Biochemist: The target is the energy transducer TonB from Burkholderiales: MEEEGTVSLRFLVGADGKVIQSEVEKSSGFKRLDEAARAGLSKCAFKPATVDGKPEQGWASMKYTWRLE

The starting antibody Fv, numbered sequentially along each chain, is: VH: EVQLVESGGGVVQPGGSLRLSCAASGFTFFLNNMHWVRQAPGKGLEWVSVIQGIIGKPYYADSVKGRFSISRDDSKNSLYLQMNSLRTEDTALYYCAKMPLELESPNRESINRDAVWGQGTTVTVSS VL: QSVLTQPPSASGTPGQRVTISCSGSSSNIGIYRVNWYQQLPGTAPKLLIYSNNKRPSGVPDRFSGSKSGTSASLAISGLQSEDEADYYCAAGNRNQPFVFGGGTKLTVL

Predicted complex (target, then binder):
């Protein structure tokens, strides 16, 4: 039996592309999976927001789906 | 470029052991479920095992449960398959594969989400 | 034998439309998504269709997938000689999280 579901996350991404702050916006229904996704994806670098072509800090939304396939 | 390169195949006698490796590059390894799939000579594809991304929970086909152990080392971008108590029916080309990653990020460029397969490593179990 | 049943062979002539079926049950296709894989002679498999009907980047739109009830179908329109390959469906299963169909050898005449 596998746990599956979609977690919605919100990351504050710095101008350097690193995650400064993270939170679960909508649970997958499984708290352990929500926290694993939040913590794991927080380690990634993302393309920062830009204002007039210059990178700036900004919030980004993300959905991660837990599936085995 | 996304790549998966298998190694560690060889010829062993029944009852023997082998450890397969898969070196990954060009994608964010720890996020991805990683699979082993095998193909006996002249036969179809047979799924062997998967290990989940992030949490690392393993799953096995019934035909290999108790004999094979999948593992990953995210710091080395590497996937492993420890094969014990090998049988002649385990003779096959063993592929390492990743399937598409389900991640929606509409306001950022995506993490690489493509499926990819390695070239395979051959395991022969014979007397 | 696989719990996902495919015809062992299929054939067509260039320009034709061919379909390859994948028959399952409520334990697999009925509740899980279907992928299709192409295996050209002497090569590793390649993802052709995922999530029932989606094409990865680089796969021509003459390949399409569909799912109805406990069955899935791969359609190839405008058949070309390079489409000669083995084709596998795959899905999750209640007892095993991933299974392949038995495969279909497509011959282009």
């Amino acid at each position: 039996m596998e746990e599956e579901g979609t977690v919605s996350l919100r990351f504050l991404v710095g101008a350097d592309g690193k995650v400064i702050q993270s939170e679960v916006e909508k649970s997958s229904g499984f708290k352990r999976l929500d926290e694993a996704a939040r913590a794991g994806l927080s380690k990634c670098a993302f393309k920062p927001a830009t204002v007039d072509g210059k990178p700036e800090q900004g919030w980004a939304s993300m959905k991660y789906t837990w599936r085995l396939e | 470029e996304v790549q998966l390169v298998e190694s560690g195949g060889g010829v062993v006698q029944p009852g023997g052991s082998l450890r397969l490796s898969c070196a990954a590059s060009g994608f964010t390894f720890f996020l991805n479920n990683m699979h082993w799939v095998r193909q006996a000579p002249g036969k179809g594809l047979e799924w062997v095992s998967v290990i989940q991304g992030i949490i690392g929970k393993p799953y096995y086909a019934d035909s290999v449960k108790g004999r094979f152990s999948i593992s990953r080392d995210d710091s080395k971008n590497s996937l492993y398959l420890q094969m014990n108590s090998l049988r002649t029916e385990d003779t096959a080309l063993y592929y390492c594969a990743k399937m598409p990653l389900e991640l929606e990020s509409p306001n950022r460029e995506s993490i690489n989400r493509d499926a990819v397969w390695g070239q395979g490593t051959t395991v022969t179990v014979s007397s | 034998q696989s719990v996902l049943t495919q015809p062992p062979s299929a054939s067509g002539t260039p320009g034709q439309r061919v379909t390859i079926s994948c028959s399952g049950s409520s334990s697999n296709i009925g509740i899980y998504r279907v992928n299709w894989y192409q295996q050209l002679p002497g090569t590793a498999p390649k993802l052709l269709i995922y999530s029932n009907n989606k094409r990865p980047s680089g796969v021509p739109d003459r390949f399409s997938g569909s799912k109805s009830g406990t069955s899935a179908s791969l359609a190839i329109s405008g058949l070309q000689s390079e489409d000669e390959a083995d084709y596998y469906c795959a899905a999750g299963n209640r007892n095993q999280p991933f299974v392949f169909g038995g495969g279909t050898k497509l011959t282009v005449l």

Structural biologist: Every structure and every effect on binding here is predicted by computation, not measured.

Biochemist: What does heavy-chain M99Y do?

Structural biologist: It outperforms the start in silico and becomes the incumbent. In CDR-H3, Tyr99 rests against the target's terminal Glu69, as methionine did. The broader, stiffer ring may support that residue better.

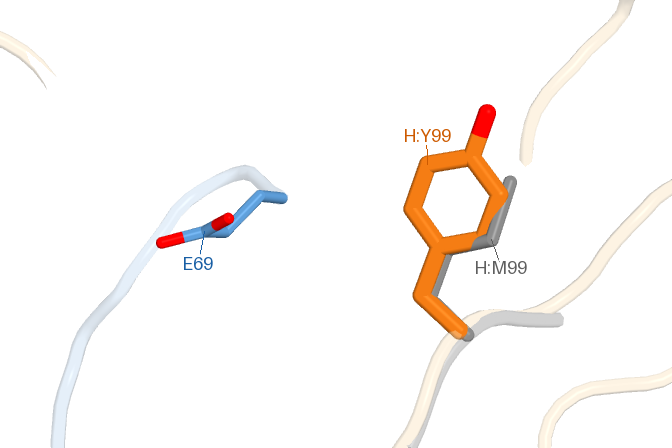
Heavy-chain M99Y beside target Glu69, with the old side chain gray, the new one orange and the target blue. These views use one predicted model apiece and draw its polar contacts as dashes; only those that persist from model to model count as bonds in the text.

Biochemist: And heavy-chain F30Y, in CDR-H1?

Structural biologist: The score is essentially unchanged, so phenylalanine stays. Phe30 lies against target Gly40 and Cys44. Tyrosine keeps Gly40, hydrogen-bonds to its backbone and trades Cys44 for Lys43, apparently an even exchange.

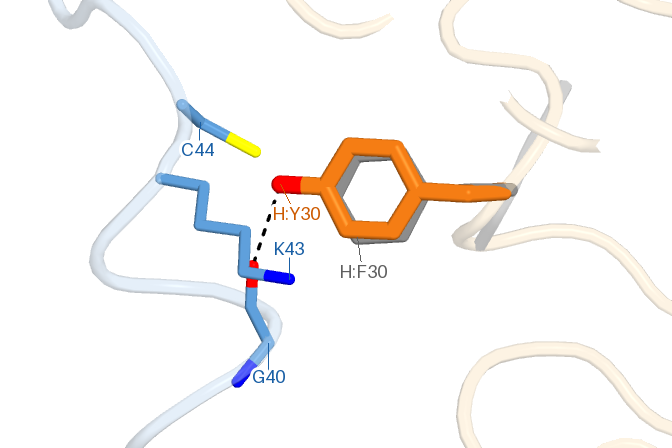
Heavy-chain F30Y with target Gly40, Lys43 and Cys44.

Biochemist: What about heavy-chain L31I with E104D?

Structural biologist: The calculation is indifferent, and the incumbent stands. Ile31 covers target Leu41 and Cys44 as leucine did, and CDR-H3's Asp104 retains the backbone pairing with target Lys63. Some packing disappears elsewhere, but the conservative pair seems tolerated.

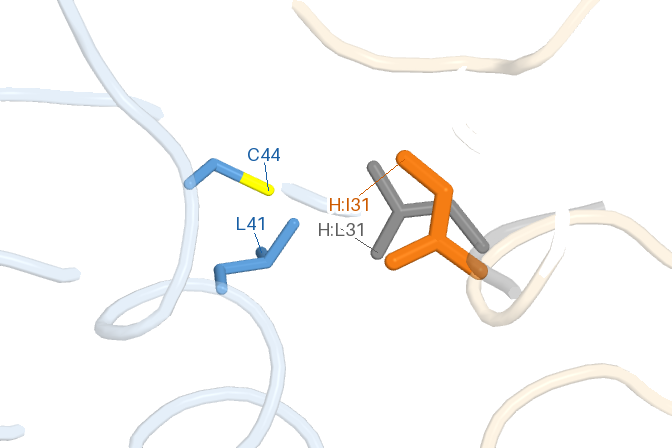
Heavy-chain L31I with target Leu41 and Cys44.

Biochemist: How does light-chain R33W fare?

Structural biologist: It is computed to be unfavorable. In CDR-L1, Arg33 forms a salt bridge with target Glu69, despite lying against the like-charged Arg67. Tryptophan touches target Glu2 instead, and several heavy-chain contacts with target Leu68 vanish. The bridge may help anchor the target's tail.

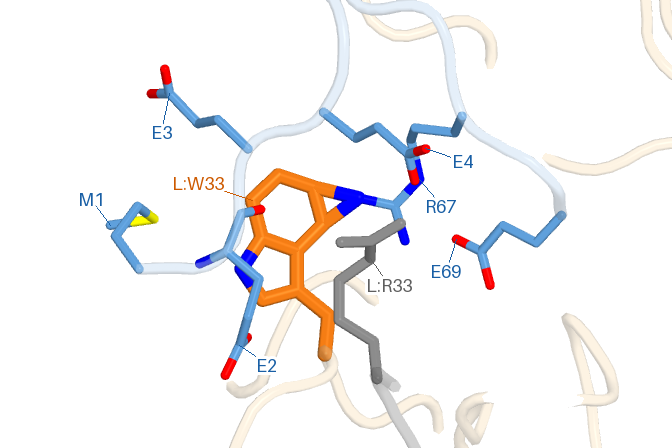
Light-chain R33W with target Met1 through Glu4, Arg67 and Glu69.

Biochemist: Heavy-chain E104H?

Structural biologist: This variant underperforms in silico. The backbone bond to target Lys63 survives, but heavy-chain Asn33 loses target Leu68, and heavy-chain Glu102 stops packing against target Thr65. Since aspartate was tolerated, an acid may suit the lysine's neighborhood, though no salt bridge appears.

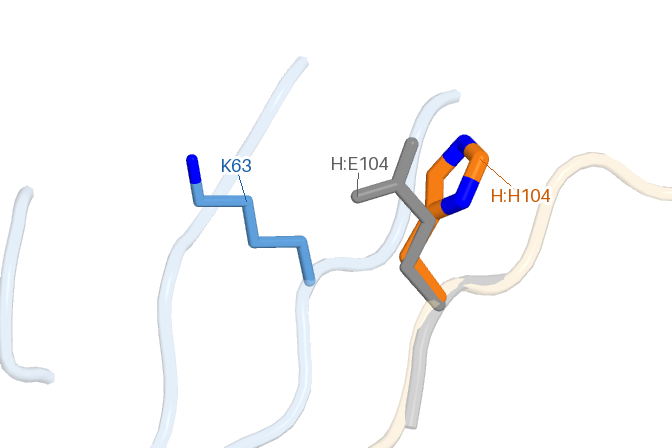
Heavy-chain E104H beside target Lys63.

Biochemist: Suppose heavy-chain F30E and N33R go in together.

Structural biologist: The pair is disfavored by the calculation. Glu30 gives up the ring's packing on target Gly40 and Cys44 for a salt bridge with Lys43. Arg33 keeps asparagine's hydrogen bonds to the backbone of target Arg67 and Leu68 and extends to Glu69, while heavy-chain Ile54 loses target Trp66. The new polar contacts may not repay the lost packing, but neither substitution can be blamed alone.

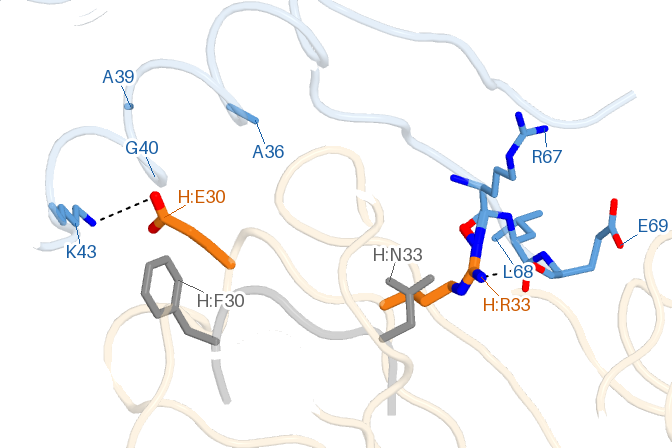
Heavy-chain N33R and F30E with target Gly40, Lys43 and Arg67 through Glu69.

Biochemist: What happens with heavy-chain Y59R, in CDR-H2?

Structural biologist: It is far superior by the score and is carried forward. Arginine packs against target Leu68, as tyrosine did, but drops a hydrogen bond to the backbone of target Met1. Heavy-chain His35 shifts its hydrogen bond from Leu68 to the Glu69 backbone, and light-chain Pro97 gains Glu69. The tail may sit better, and positive charge may suit the target's acidic ends, although Arg59 forms no salt bridge.

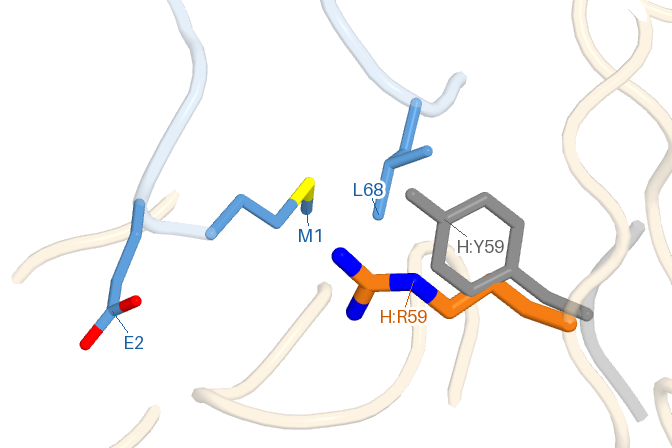
Heavy-chain Y59R with target Met1, Glu2 and Leu68.

Biochemist: And heavy-chain F30R?

Structural biologist: It underperforms the incumbent by a wide margin. Arginine keeps target Cys44 but leaves Gly40 for Lys43, which shares its charge. Glycine leaves a helix surface exposed, and a flat ring probably covers it better, consistent with tyrosine being tolerated.

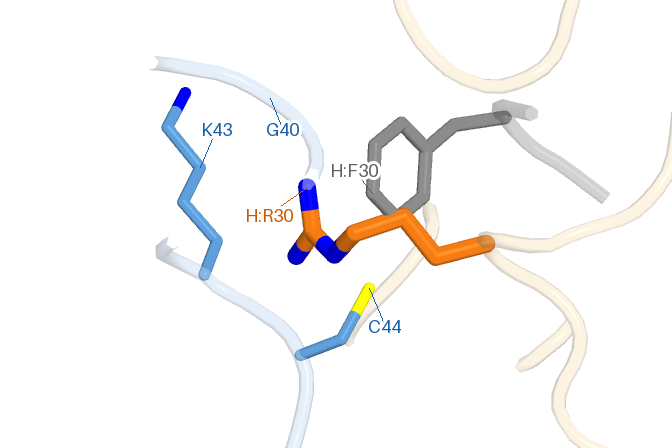
Heavy-chain F30R with target Gly40, Lys43 and Cys44.

Biochemist: How about heavy-chain P106L with light-chain P97N?

Structural biologist: Together they are computed to be strongly unfavorable. Heavy-chain position 106 only grazes target Ser61 with either residue. In CDR-L3, Pro97 supports target Leu68 and Glu69, whereas asparagine makes no lasting contact, and heavy-chain hydrogen bonds to both are lost. I suspect the light-chain substitution, though removing either proline could loosen a loop.

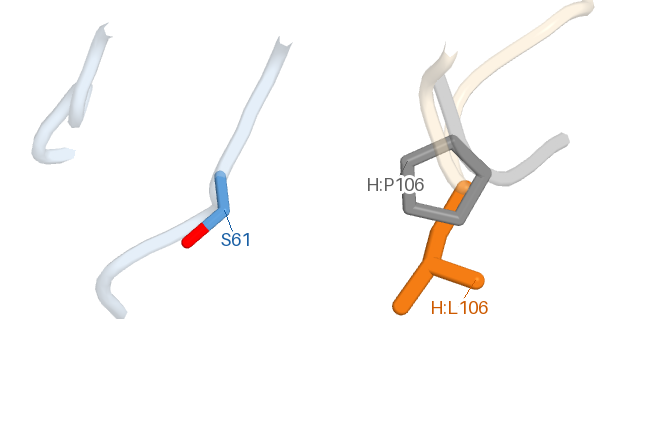
Heavy-chain P106L near target Ser61.

Biochemist: Then light-chain P97A by itself?

Structural biologist: The calculation heavily disfavors it. Alanine scarcely reaches target Leu68 and loses Glu69. Heavy-chain Gln52 and Arg59 also release Leu68, and the light-chain Arg33 salt bridge breaks. Proline's rigid, nonpolar ring seems to form a seat for the tail.

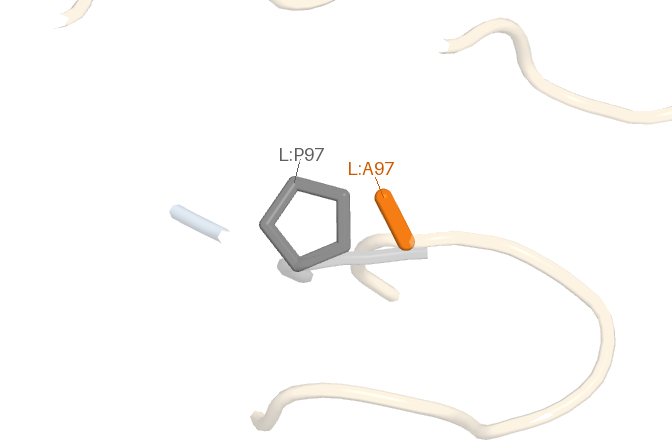
Light-chain P97A, with the old binder laid onto the new pose and no target residue close enough to draw.

Biochemist: What comes of heavy-chain S105D plus light-chain R33K?

Structural biologist: That variant is far inferior by the score. Asp105 touches target Met62 as serine did, placing a charge against a nonpolar side chain. Lys33 remains near target Arg67 but lacks arginine's bridge to Glu69, so it may suffer the repulsion without the reward. Either substitution could be responsible.

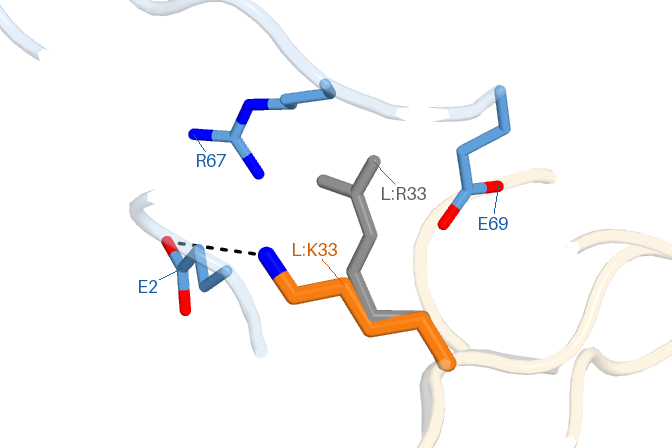
Light-chain R33K with target Glu2, Arg67 and Glu69, the old binder laid onto the new pose.

Biochemist: Heavy-chain R108S?

Structural biologist: It underperforms in silico. From CDR-H3, Arg108 hydrogen-bonds to the backbone of target Lys47, whereas serine merely brushes Phe46. It is probably too short to make that bond.

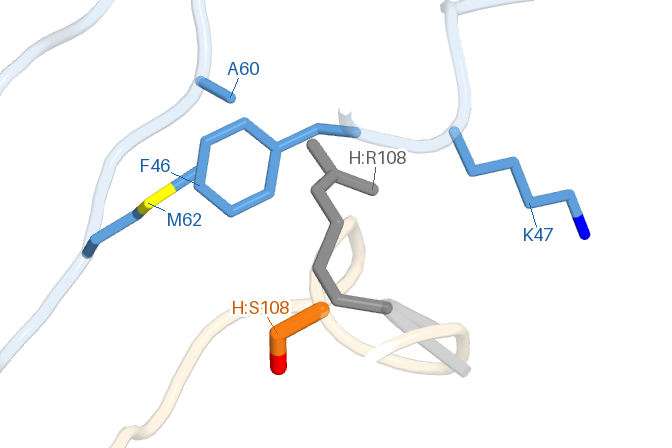
Heavy-chain R108S with target Phe46, Lys47, Ala60 and Met62.

Biochemist: What about heavy-chain G53A and I54M, in CDR-H2?

Structural biologist: The calculation favors the pair, giving a new incumbent. Position 53 hardly touches the target before or after. Met54 keeps isoleucine's contacts with target Tyr64 and Trp66 and moves from Ala36 to Ala37. Heavy-chain Gln52 switches from target Leu68 to Trp66, and heavy-chain Ile55 gains target Leu33. The loop seems to fit better between helix and strand, though this variant cannot apportion the credit.

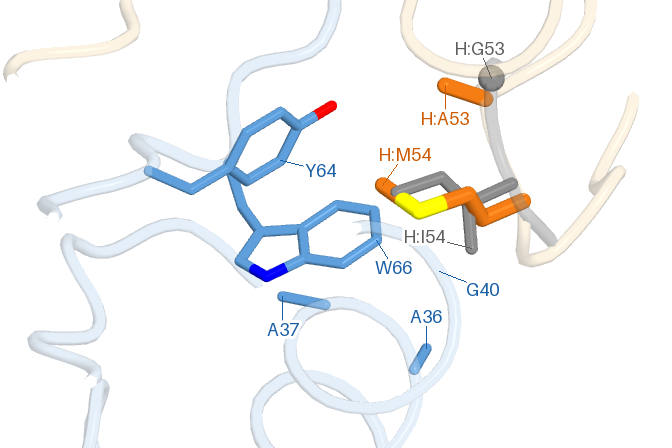
Heavy-chain I54M and G53A with target Ala36, Ala37, Gly40, Tyr64 and Trp66.

Biochemist: And heavy-chain M54I, leaving Ala53 in place?

Structural biologist: The reversal is computed to be highly unfavorable. Isoleucine touches target Ala36, Ala37 and Tyr64 but loses Trp66, and heavy-chain Ile55 loses Ala36. So methionine matters, at least beside Ala53, perhaps because its flexible, unbranched chain reaches both aromatic rings.

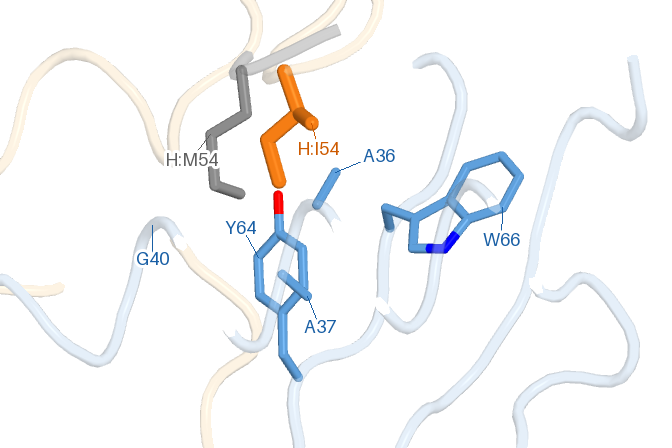
Heavy-chain M54I with target Ala36, Ala37, Gly40, Tyr64 and Trp66.

Biochemist: How do heavy-chain F30D and M54W compare?

Structural biologist: The combination is inferior by the score. Asp30 holds no stable contact where phenylalanine covered target Gly40 and Cys44. Trp54 keeps methionine's partners and adds target Ala36, Gly40 and Leu41. That extra packing may not offset the missing ring, or tryptophan may itself be too bulky.

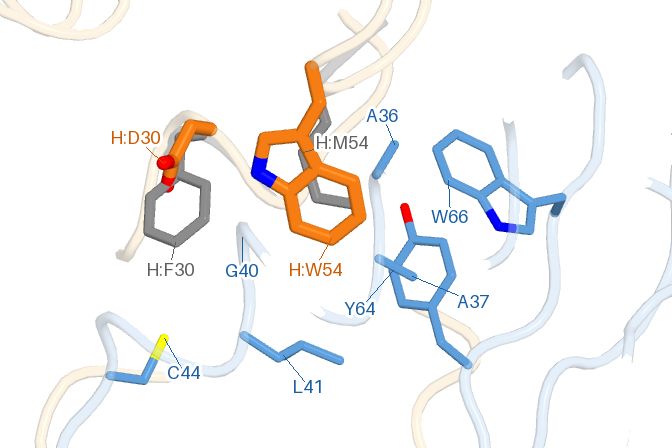
Heavy-chain M54W and F30D with target Ala36, Ala37, Gly40, Leu41, Cys44, Tyr64 and Trp66.

Biochemist: Which design is best overall?

Structural biologist: The one carrying heavy-chain G53A, I54M, Y59R and M99Y. It far outperforms the start in silico, and its interface is predicted with confidence. Its sequence is: VH: EVQLVESGGGVVQPGGSLRLSCAASGFTFFLNNMHWVRQAPGKGLEWVSVIQAMIGKPRYADSVKGRFSISRDDSKNSLYLQMNSLRTEDTALYYCAKYPLELESPNRESINRDAVWGQGTTVTVSS VL: QSVLTQPPSASGTPGQRVTISCSGSSSNIGIYRVNWYQQLPGTAPKLLIYSNNKRPSGVPDRFSGSKSGTSASLAISGLQSEDEADYYCAAGNRNQPFVFGGGTKLTVL

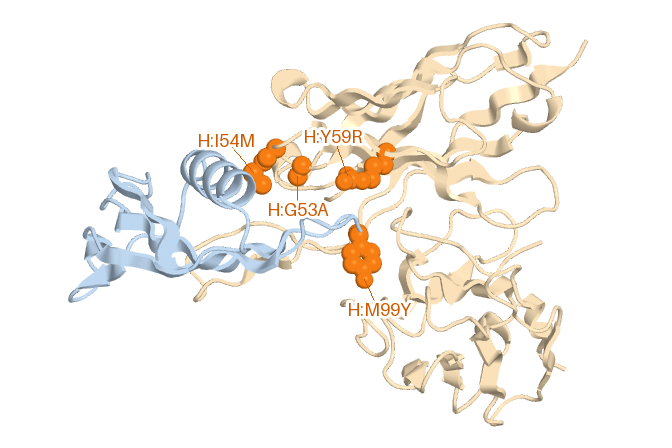
The whole final complex, target pale blue and binder pale orange, with side chains that differ from the start as orange spheres.

Biochemist: So what does this target want from a binder?

Structural biologist: The predictions favor a well-supported target tail, Arg67 through Glu69. That means proline at light-chain 97, arginine at light-chain 33 and heavy-chain 59, and tyrosine at heavy-chain 99, with heavy-chain Asn33 and His35 bonding to the tail's backbone.

They also favor nonpolar cover for the target's helix and the neighboring Tyr64 and Trp66: an aromatic ring at heavy-chain 30, an aliphatic residue at 31, and flexible Met54 beside Ala53. In CDR-H3, heavy-chain Glu102 and Glu104 pair with the target's strand backbone, with an acid apparently preferred at 104, while the long Arg108 reaches the backbone of target Lys47.

They argue against charge at heavy-chain 30, isoleucine at heavy-chain 54 beside Ala53, a short side chain at heavy-chain 108, and replacing light-chain Pro97 or Arg33. Extra contacts alone do not ensure better predicted binding.